# Weighing replacements in a minibinder against a peptidase A2 domain

The target was a peptidase A2 domain-containing protein from Bacillales, possibly a single domain of it.

Target sequence: MDIHYDGNLLTVELTVQYRSQSMKISDVIVDTGSSHTVFSPDVLEKIGVTYENGDPVYEAYGIGGTVPFYTKILDEIIIDSLRLERVEVDVGMLPKSHQGLLGLDILQANGFVVDLDKLELRLPESIS

Starting binder, 82 residues: QRRRVSEKVLDFLRELFEEFLELGVDAFLAKYGVRVDDDQRALMEKARERVLRNGKEGYRAQAHRFILVALQTMQPQIAAVQ

A model of the two together, with the target as the first chain:
Amino acid sequence: MDIHYDGNLLTVELTVQYRSQSMKISDVIVDTGSSHTVFSPDVLEKIGVTYENGDPVYEAYGIGGTVPFYTKILDEIIIDSLRLERVEVDVGMLPKSHQGLLGLDILQANGFVVDLDKLELRLPESIS
Amino acid sequence: QRRRVSEKVLDFLRELFEEFLELGVDAFLAKYGVRVDDDQRALMEKARERVLRNGKEGYRAQAHRFILVALQTMQPQIAAVQ
């Protein structure tokens, strides 16, 4: 799939599904520096994702202090031709109203290649 | 590093959210001696307005926003519950 580069950030478009609703989310940052995939709560509310009693809530500690978030299992995430089912994601506030971060929990786990020469996010070719 | 927030703390924050909805932003902050920045205050005001306008349909989304603000601003009150 094509990566959009604005001179600062690498972004892709992906599709998410939760229960009976799906949407395309543009401007998702390709972030090899993040161990977890994160979406803003404002984005996911559009397809009915909200905090519910029993959803795990976490605090992450970093240089800038404590960052709270909750987790949700999305029914499906579609990245190019790859369909991922029952995907746990973090839901938390992102700086500068960013839509989301695509992290290593998806990028590394599925062997994605980030091709900066072609500006392309792809799965490795199958040999068999 | 990430640490899970306990159910005891979450129950307390849900109770605080109900009290916040009843009192409004100014009275709630004064009661607990809590200081928030302008962005946090705007989020709290917007959350309350959305619940009052939309009822149960807005409740869960706005409870989440309140919990996030409270985890950043009400640590002394949270510590007292633990």
């Amino acid at each position: 799939m094509d990566i959009h580069y604005d001179g600062n950030l690498l972004t892709v478009e992906l599709t998410v599904q939760y229960r009976s609703q799906s949407m395309k989310i543009s401007d998702v940052i390709v972030d090899t520096g993040s161990s977890h995939t994160v979406f803003s709560p404002d984005v996911l509310e559009k397809i009915g994702v909200t905090y519910e009693n029993g959803d795990p809530v976490y605090e992450a500690y970093g240089i800038g202090g404590t960052v709270p978030f909750y987790t949700k299992i999305l029914d499906e995430i579609i990245i190019d031709s790859l369909r991922l089912e029952r995907v746990e994601v973090d839901v938390g506030m992102l700086p500068k109203s960013h839509q989301g971060l695509l992290g290593l929990d998806i990028l590394q786990a599925n062997g994605f290649v980030v091709d900066l020469d072609k500006l392309e996010l792809r799965l490795p070719e199958s040999i068999s | 590093q990430r640490r899970r927030v306990s159910e005891k703390v979450l129950d307390f924050l849900r109770e605080l959210f109900e009290e916040f909805l009843e009192l409004g932003v100014d009275a709630f902050l004064a009661k607990y001696g809590v200081r928030v920045d302008d962005d946090q205050r705007a989020l709290m005001e917007k959350a309350r307005e959305r619940v009052l306008r939309n009822g149960k349909e807005g409740y869960r989304a706005q409870a989440h926003r309140f919990i996030l603000v409270a985890l950043q601003t009400m640590q002394p009150q949270i510590a007292a519950v633990q």

The site spanned the target's strands around Val57–Tyr61 and Thr66–Thr71, an acidic helix bearing Asp42 and Glu45, and loops carrying Tyr51 and Met93. The binder met it with an N-terminal loop and several helices. All structures and binding outcomes were computed from models, not measured. Each variant was built on the best binder so far, the incumbent, and compared with it.

## 1. Binder position 2

Histidine in place of Arg2 decreased predicted affinity. Arginine had formed a salt bridge with target Asp90, hydrogen-bonded to His36 and rested against Tyr58 and Phe69. The variant could not be placed reliably, so its contacts were unknown.

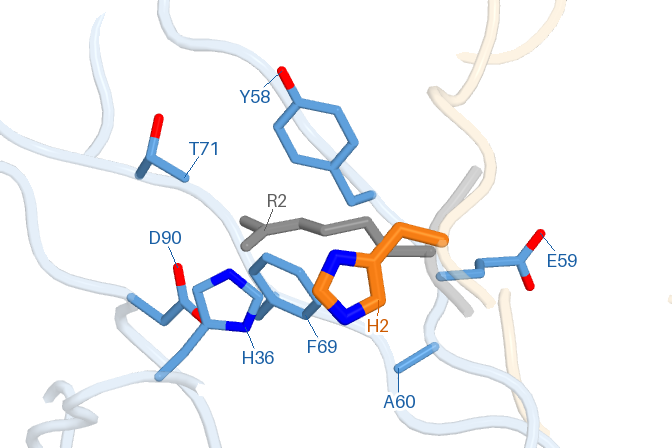
Histidine (orange) in place of binder Arg2 (gray), with target residues in blue, including His36, Tyr58 and Asp90. Only one of the repeated predictions is pictured each time, with dashes for its possible hydrogen bonds; the text counts only contacts that most of the models share.

## 2. Binder positions 2 and 71

Lysine in place of Arg2, with glutamate in place of Leu71, was strongly disfavored by the calculation. No trustworthy pose emerged. Leucine had covered target Pro68, where a charge would plausibly be costly, but the two effects were not separated.

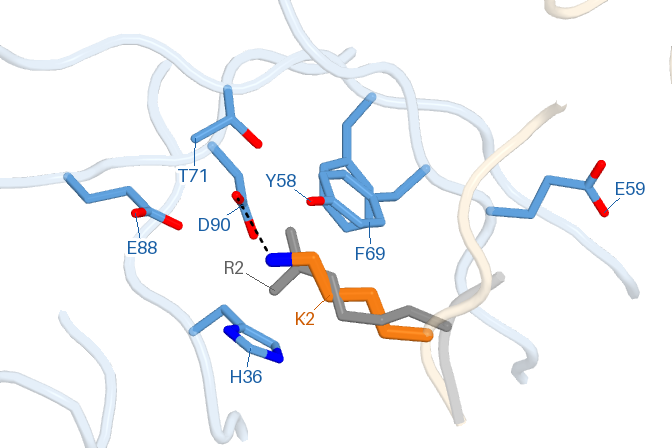
Lysine in place of Arg2, with target His36, Tyr58 and Asp90.

## 3. Binder position 64

With methionine in place of His64, predicted affinity increased greatly, and this variant became the incumbent. Histidine had touched target Pro41, Tyr51 and Tyr70; methionine kept the two tyrosines. A flexible, nonpolar chain probably suited those rings better than polar histidine did.

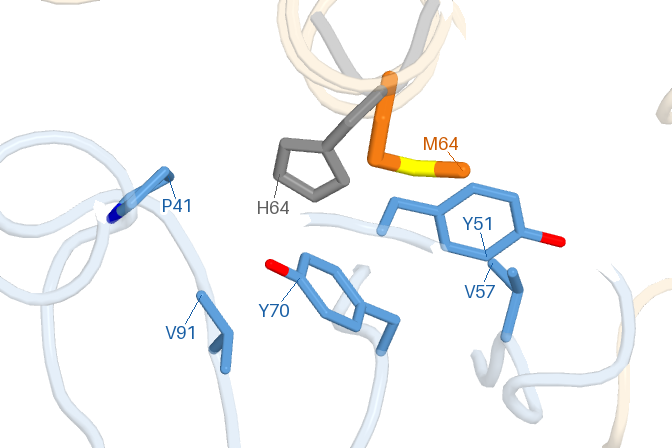
Methionine in place of His64, with target Pro41, Tyr51 and Tyr70.

## 4. Binder position 39

Serine in place of Asp39 left predicted affinity about the same, and the incumbent stayed. Aspartate had hydrogen-bonded to the backbone of target Lys96, whereas serine made no lasting contact. That bond apparently contributed little.

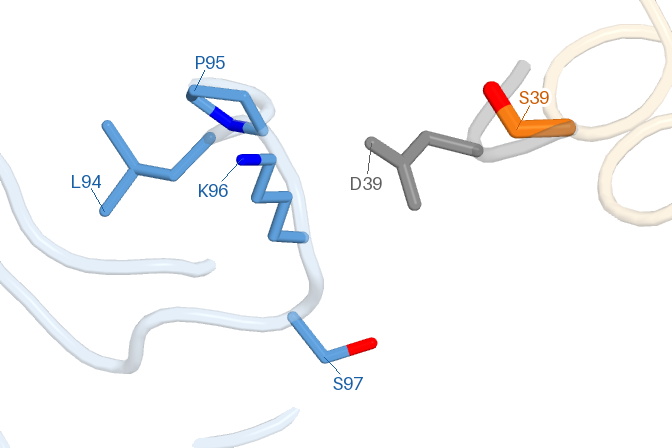
Serine in place of Asp39, with target Pro95 and Lys96.

## 5. Binder position 75

The calculation was indifferent to arginine in place of Gln75, so glutamine remained. A hydrogen bond to target Glu59 became a salt bridge. Pairing charges means stripping water from them, which may have cancelled any gain.

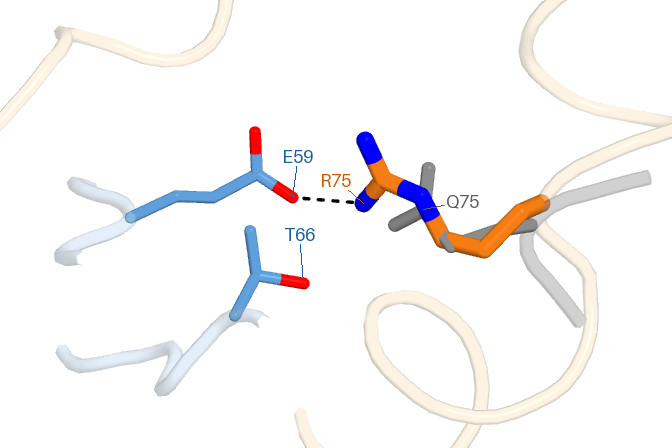
Arginine in place of Gln75, with target Glu59 and Thr66.

## 6. Binder positions 39 and 43

Proline in place of Asp39 and glycine in place of Leu43 together decreased predicted affinity. The bond to target Lys96 and the leucine's contact with target Met93 both vanished. Since variant 4 had tolerated losing that bond, likelier causes were the lost packing or a helix destabilized by the new residues.

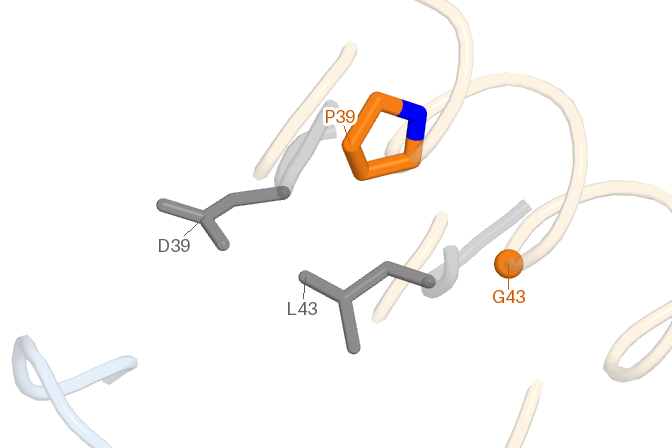
Proline and glycine in place of Asp39 and Leu43, with the old binder laid onto the new pose.

## 7. Binder position 75

Predicted affinity decreased sharply with phenylalanine in place of Gln75. The ring only grazed target Glu59, to which glutamine had hydrogen-bonded. Together with the tolerated arginine, this suggested that the carboxylate needed a polar partner.

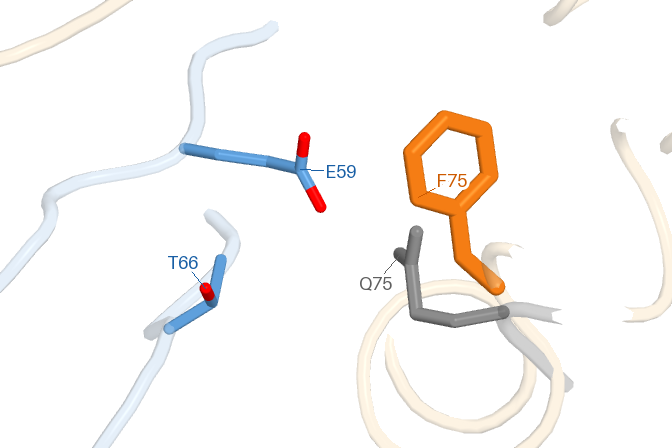
Phenylalanine in place of Gln75, with target Glu59 and Thr66.

## 8. Binder positions 1 and 2

Histidine in place of Gln1, with lysine in place of Arg2, made little difference to predicted affinity and was not kept. Histidine formed a backbone hydrogen bond with target Tyr61, which glutamine only brushed in the incumbent. Lysine lay against target Tyr58 and Ala60, without arginine's links to His36 and Asp90. Gain and loss may have balanced. The result also cast suspicion on binder Glu71 in variant 2.

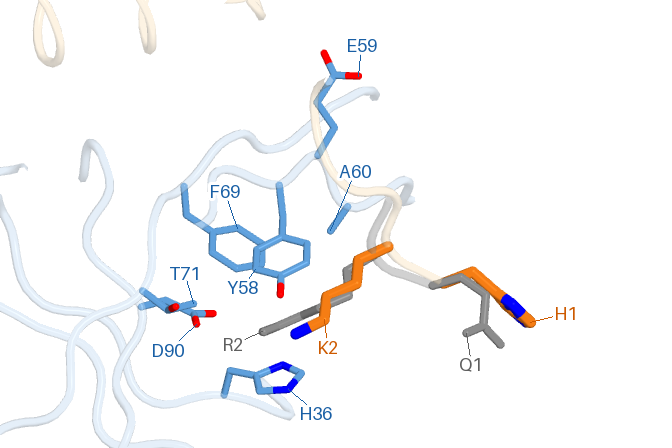
Histidine and lysine in place of Gln1 and Arg2, with target Tyr58, Ala60 and Asp90.

## 9. Binder positions 4 and 68

The calculation strongly disfavored tryptophan in place of Arg4 combined with valine in place of Leu68. Tryptophan kept contact with target Pro56 and Tyr58 and added Val57 and Thr71. However, target Phe69 lost contact with binder positions 68 and 2, and binder Gln72 left target Pro68. These losses may have outweighed the added packing, though neither replacement was tested alone.

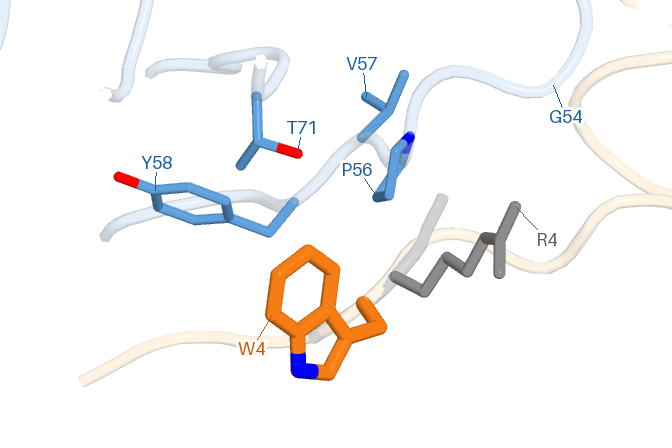
Tryptophan in place of Arg4, with target Pro56, Val57, Tyr58 and Thr71.

## 10. Binder position 40

Tyrosine in place of Gln40 was disfavored by the calculation. Glutamine had leaned on target Met93, while tyrosine found no stable partner, perhaps because its rigid ring could not fit the same space.

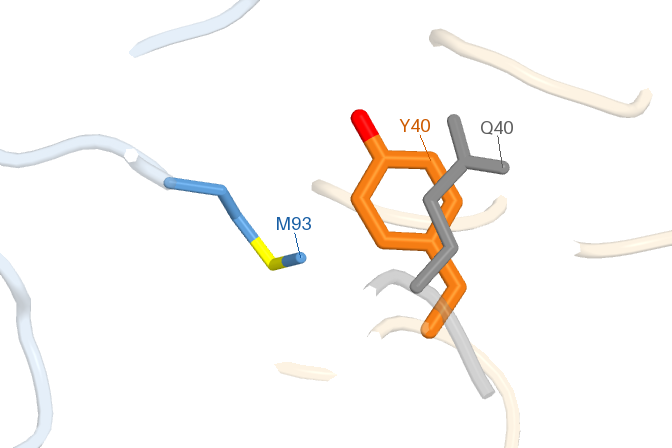
Tyrosine in place of Gln40, with target Met93.

## 11. Binder positions 69 and 72

Serines in place of both Val69 and Gln72 brought a large decrease in predicted affinity. Position 69 lost its light touch on target Met93, and position 72 now scarcely reached target Pro68. Binder Leu43 also left Met93. Thinner packing was the likely cost, despite a new hydrogen bond from binder Arg14 to target Asn53.

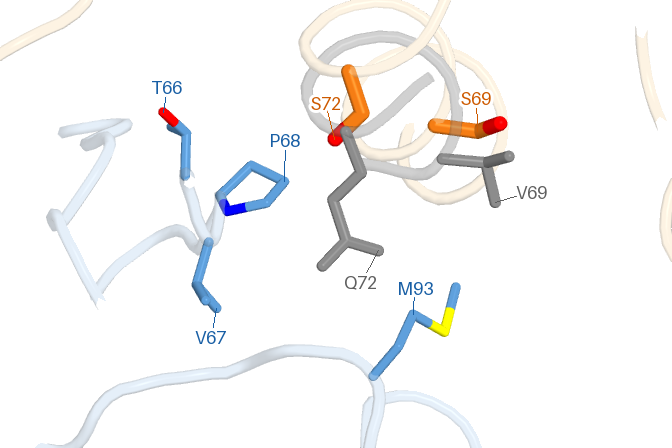
Serines in place of Val69 and Gln72, with target Thr66, Pro68 and Met93.

## 12. Binder position 68

With isoleucine in place of Leu68, predicted affinity decreased. Like valine earlier, isoleucine retained target Pro68 but missed Phe69. Both branch close to the backbone, suggesting that leucine's shape mattered as well as its hydrophobicity.

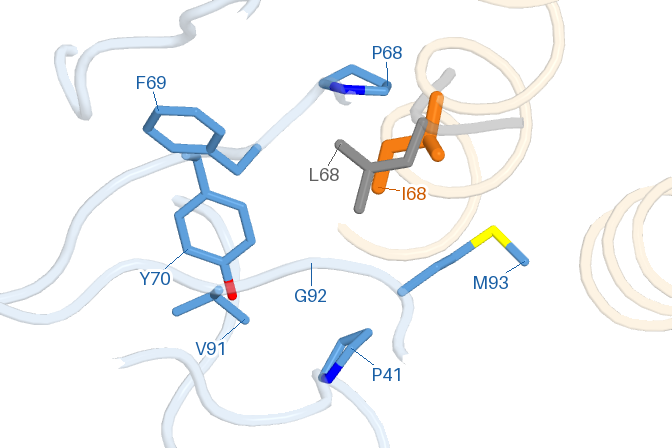
Isoleucine in place of Leu68, with target Pro68, Phe69 and Met93.

## 13. Binder positions 61 and 65

Aspartate in place of Ala61, with lysine in place of Arg65, was favored by the calculation, and both entered the incumbent. Aspartate kept alanine's contact with target Thr50 and added a hydrogen bond to the Tyr51 backbone, although it sat near the like-charged Glu45. Lysine preserved the salt bridges to target Asp42 and Glu45, and binder Arg60 gained contact with target Tyr51. The new bond may have helped, but the credit belonged to the pair.

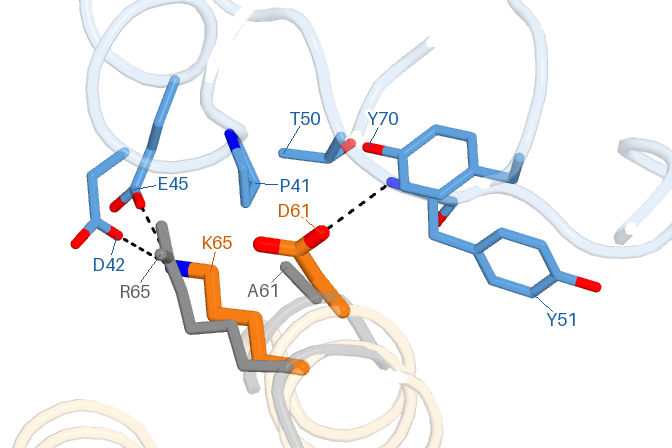
Aspartate and lysine in place of Ala61 and Arg65, with target Asp42, Glu45, Thr50 and Tyr51.

## 14. Binder position 43

Predicted affinity held steady with threonine in place of Leu43, so leucine stayed. Both touched target Met93, which lost binder Gln40 but gained binder Leu68. Binder Arg50 also paired with target Asp42, and binder Lys65 met target Pro41. The interface seemed to accommodate the smaller residue by rearranging.

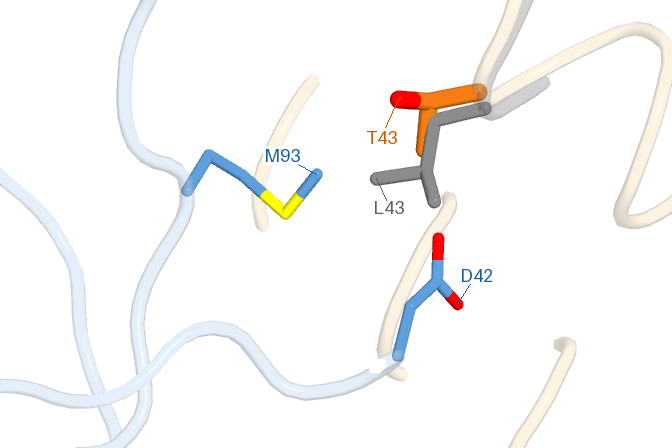
Threonine in place of Leu43, with target Asp42 and Met93.

## 15. Binder position 61

Tyrosine in place of Asp61 decreased predicted affinity. It removed the charge near target Glu45 and lay against Glu45, Thr50 and Tyr51, but its hydrogen bond went to the target backbone at Pro41 instead of Tyr51. Aspartate's bond or compact size may have been worth more than the extra surface.

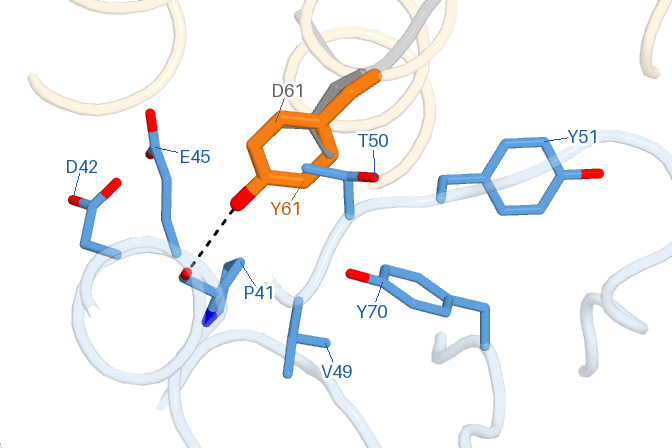
Tyrosine in place of Asp61, with target Pro41, Glu45, Thr50 and Tyr51.

## 16. Binder position 64

Arginine in place of Met64 was heavily disfavored by the calculation. It matched methionine's packing against target Tyr51, Val57 and Tyr70, adding hydrogen bonds to Tyr51 and the Asp55 backbone. Elsewhere, binder Gln1 gained a backbone bond with target Tyr61, while binder Arg60 left target Asn53. The contacts alone did not explain the drop; burying a charge among largely nonpolar neighbors might.

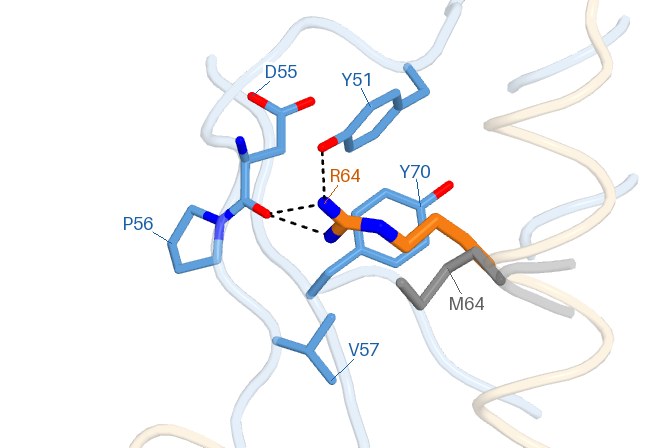
Arginine in place of Met64, with target Tyr51, Asp55, Val57 and Tyr70.

## 17. Binder position 3

Isoleucine in place of Arg3 was neither favored nor disfavored by the calculation, and the incumbent stood. Both residues made a backbone hydrogen bond with target Glu59 and rested on Tyr61, roles that apparently required no charge.

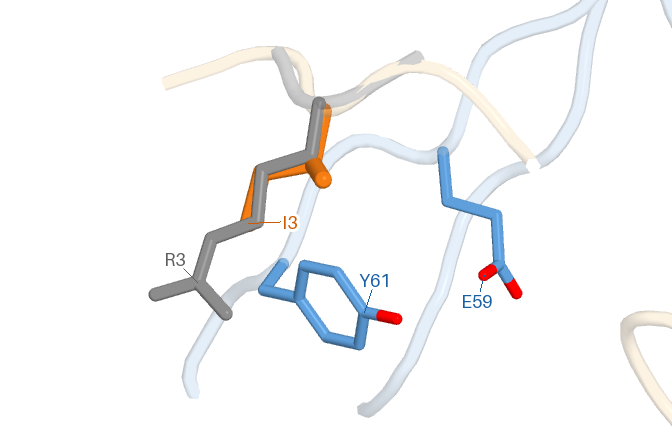
Isoleucine in place of Arg3, with target Glu59 and Tyr61.

## 18. Binder position 2

With isoleucine in place of Arg2, predicted affinity decreased steeply. The pose was too uncertain to interpret, but a short, nonpolar side chain could hardly reproduce arginine's polar links to target His36 and Asp90, or the reach and charge it shares with lysine.

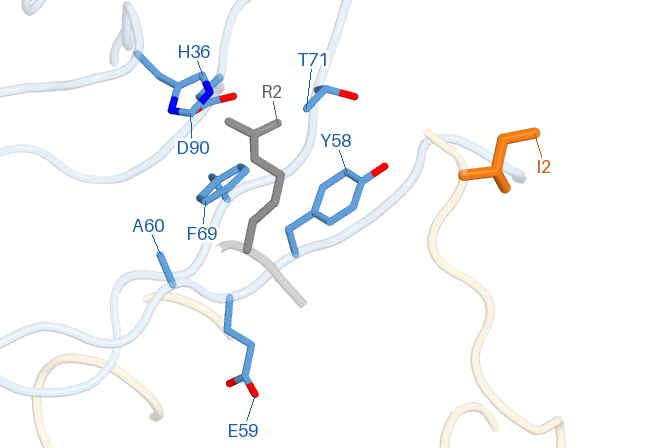
Isoleucine in place of Arg2, laid onto the earlier design's pose, with target His36, Tyr58 and Asp90.

## The final design

Variant 13 was the best overall, with predicted affinity far above that of the start. It carried methionine in place of His64, aspartate in place of Ala61 and lysine in place of Arg65, and its interface was modelled with confidence.

Final sequence: QRRRVSEKVLDFLRELFEEFLELGVDAFLAKYGVRVDDDQRALMEKARERVLRNGKEGYRDQAMKFILVALQTMQPQIAAVQ

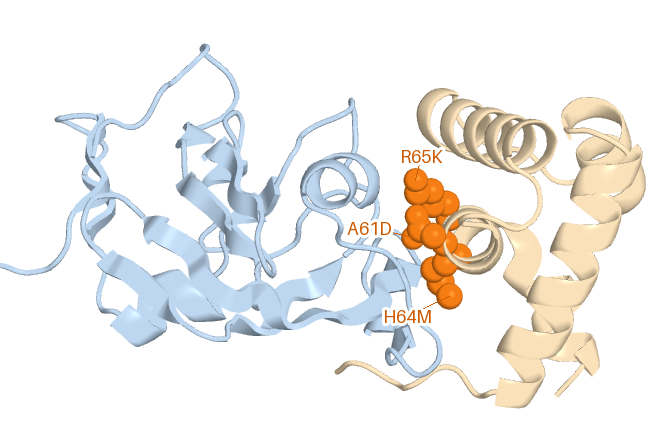
The whole final complex, with the target pale blue, the binder pale orange and side chains differing from the start as orange spheres.

## What the predictions favored

On the binder's fourth helix, the predictions favored flexible, nonpolar Met64 against the target's tyrosines, and Leu68, Leu71 and Gln72 around target Pro68. They also favored binder Asp61 together with Lys65 beside the target's acidic helix, and a hydrogen-bond donor at binder position 75 facing target Glu59.

In the binder's N-terminal loop, positions 3 and 5 paired with the target strand through their backbones. Position 2 appeared to need a long, positive side chain: arginine, or lysine when accompanied by His1. Binder positions 3, 39 and 43 tolerated isoleucine, serine and threonine, respectively.

The calculations argued against histidine or isoleucine at binder position 2, arginine or histidine at 64, branching near the backbone at 68, and aromatic rings at 40, 61 and 75. On the evidence of paired replacements only, they also discouraged a charge at 71, shrinking 69 and 72 together, and proline with glycine in the third helix.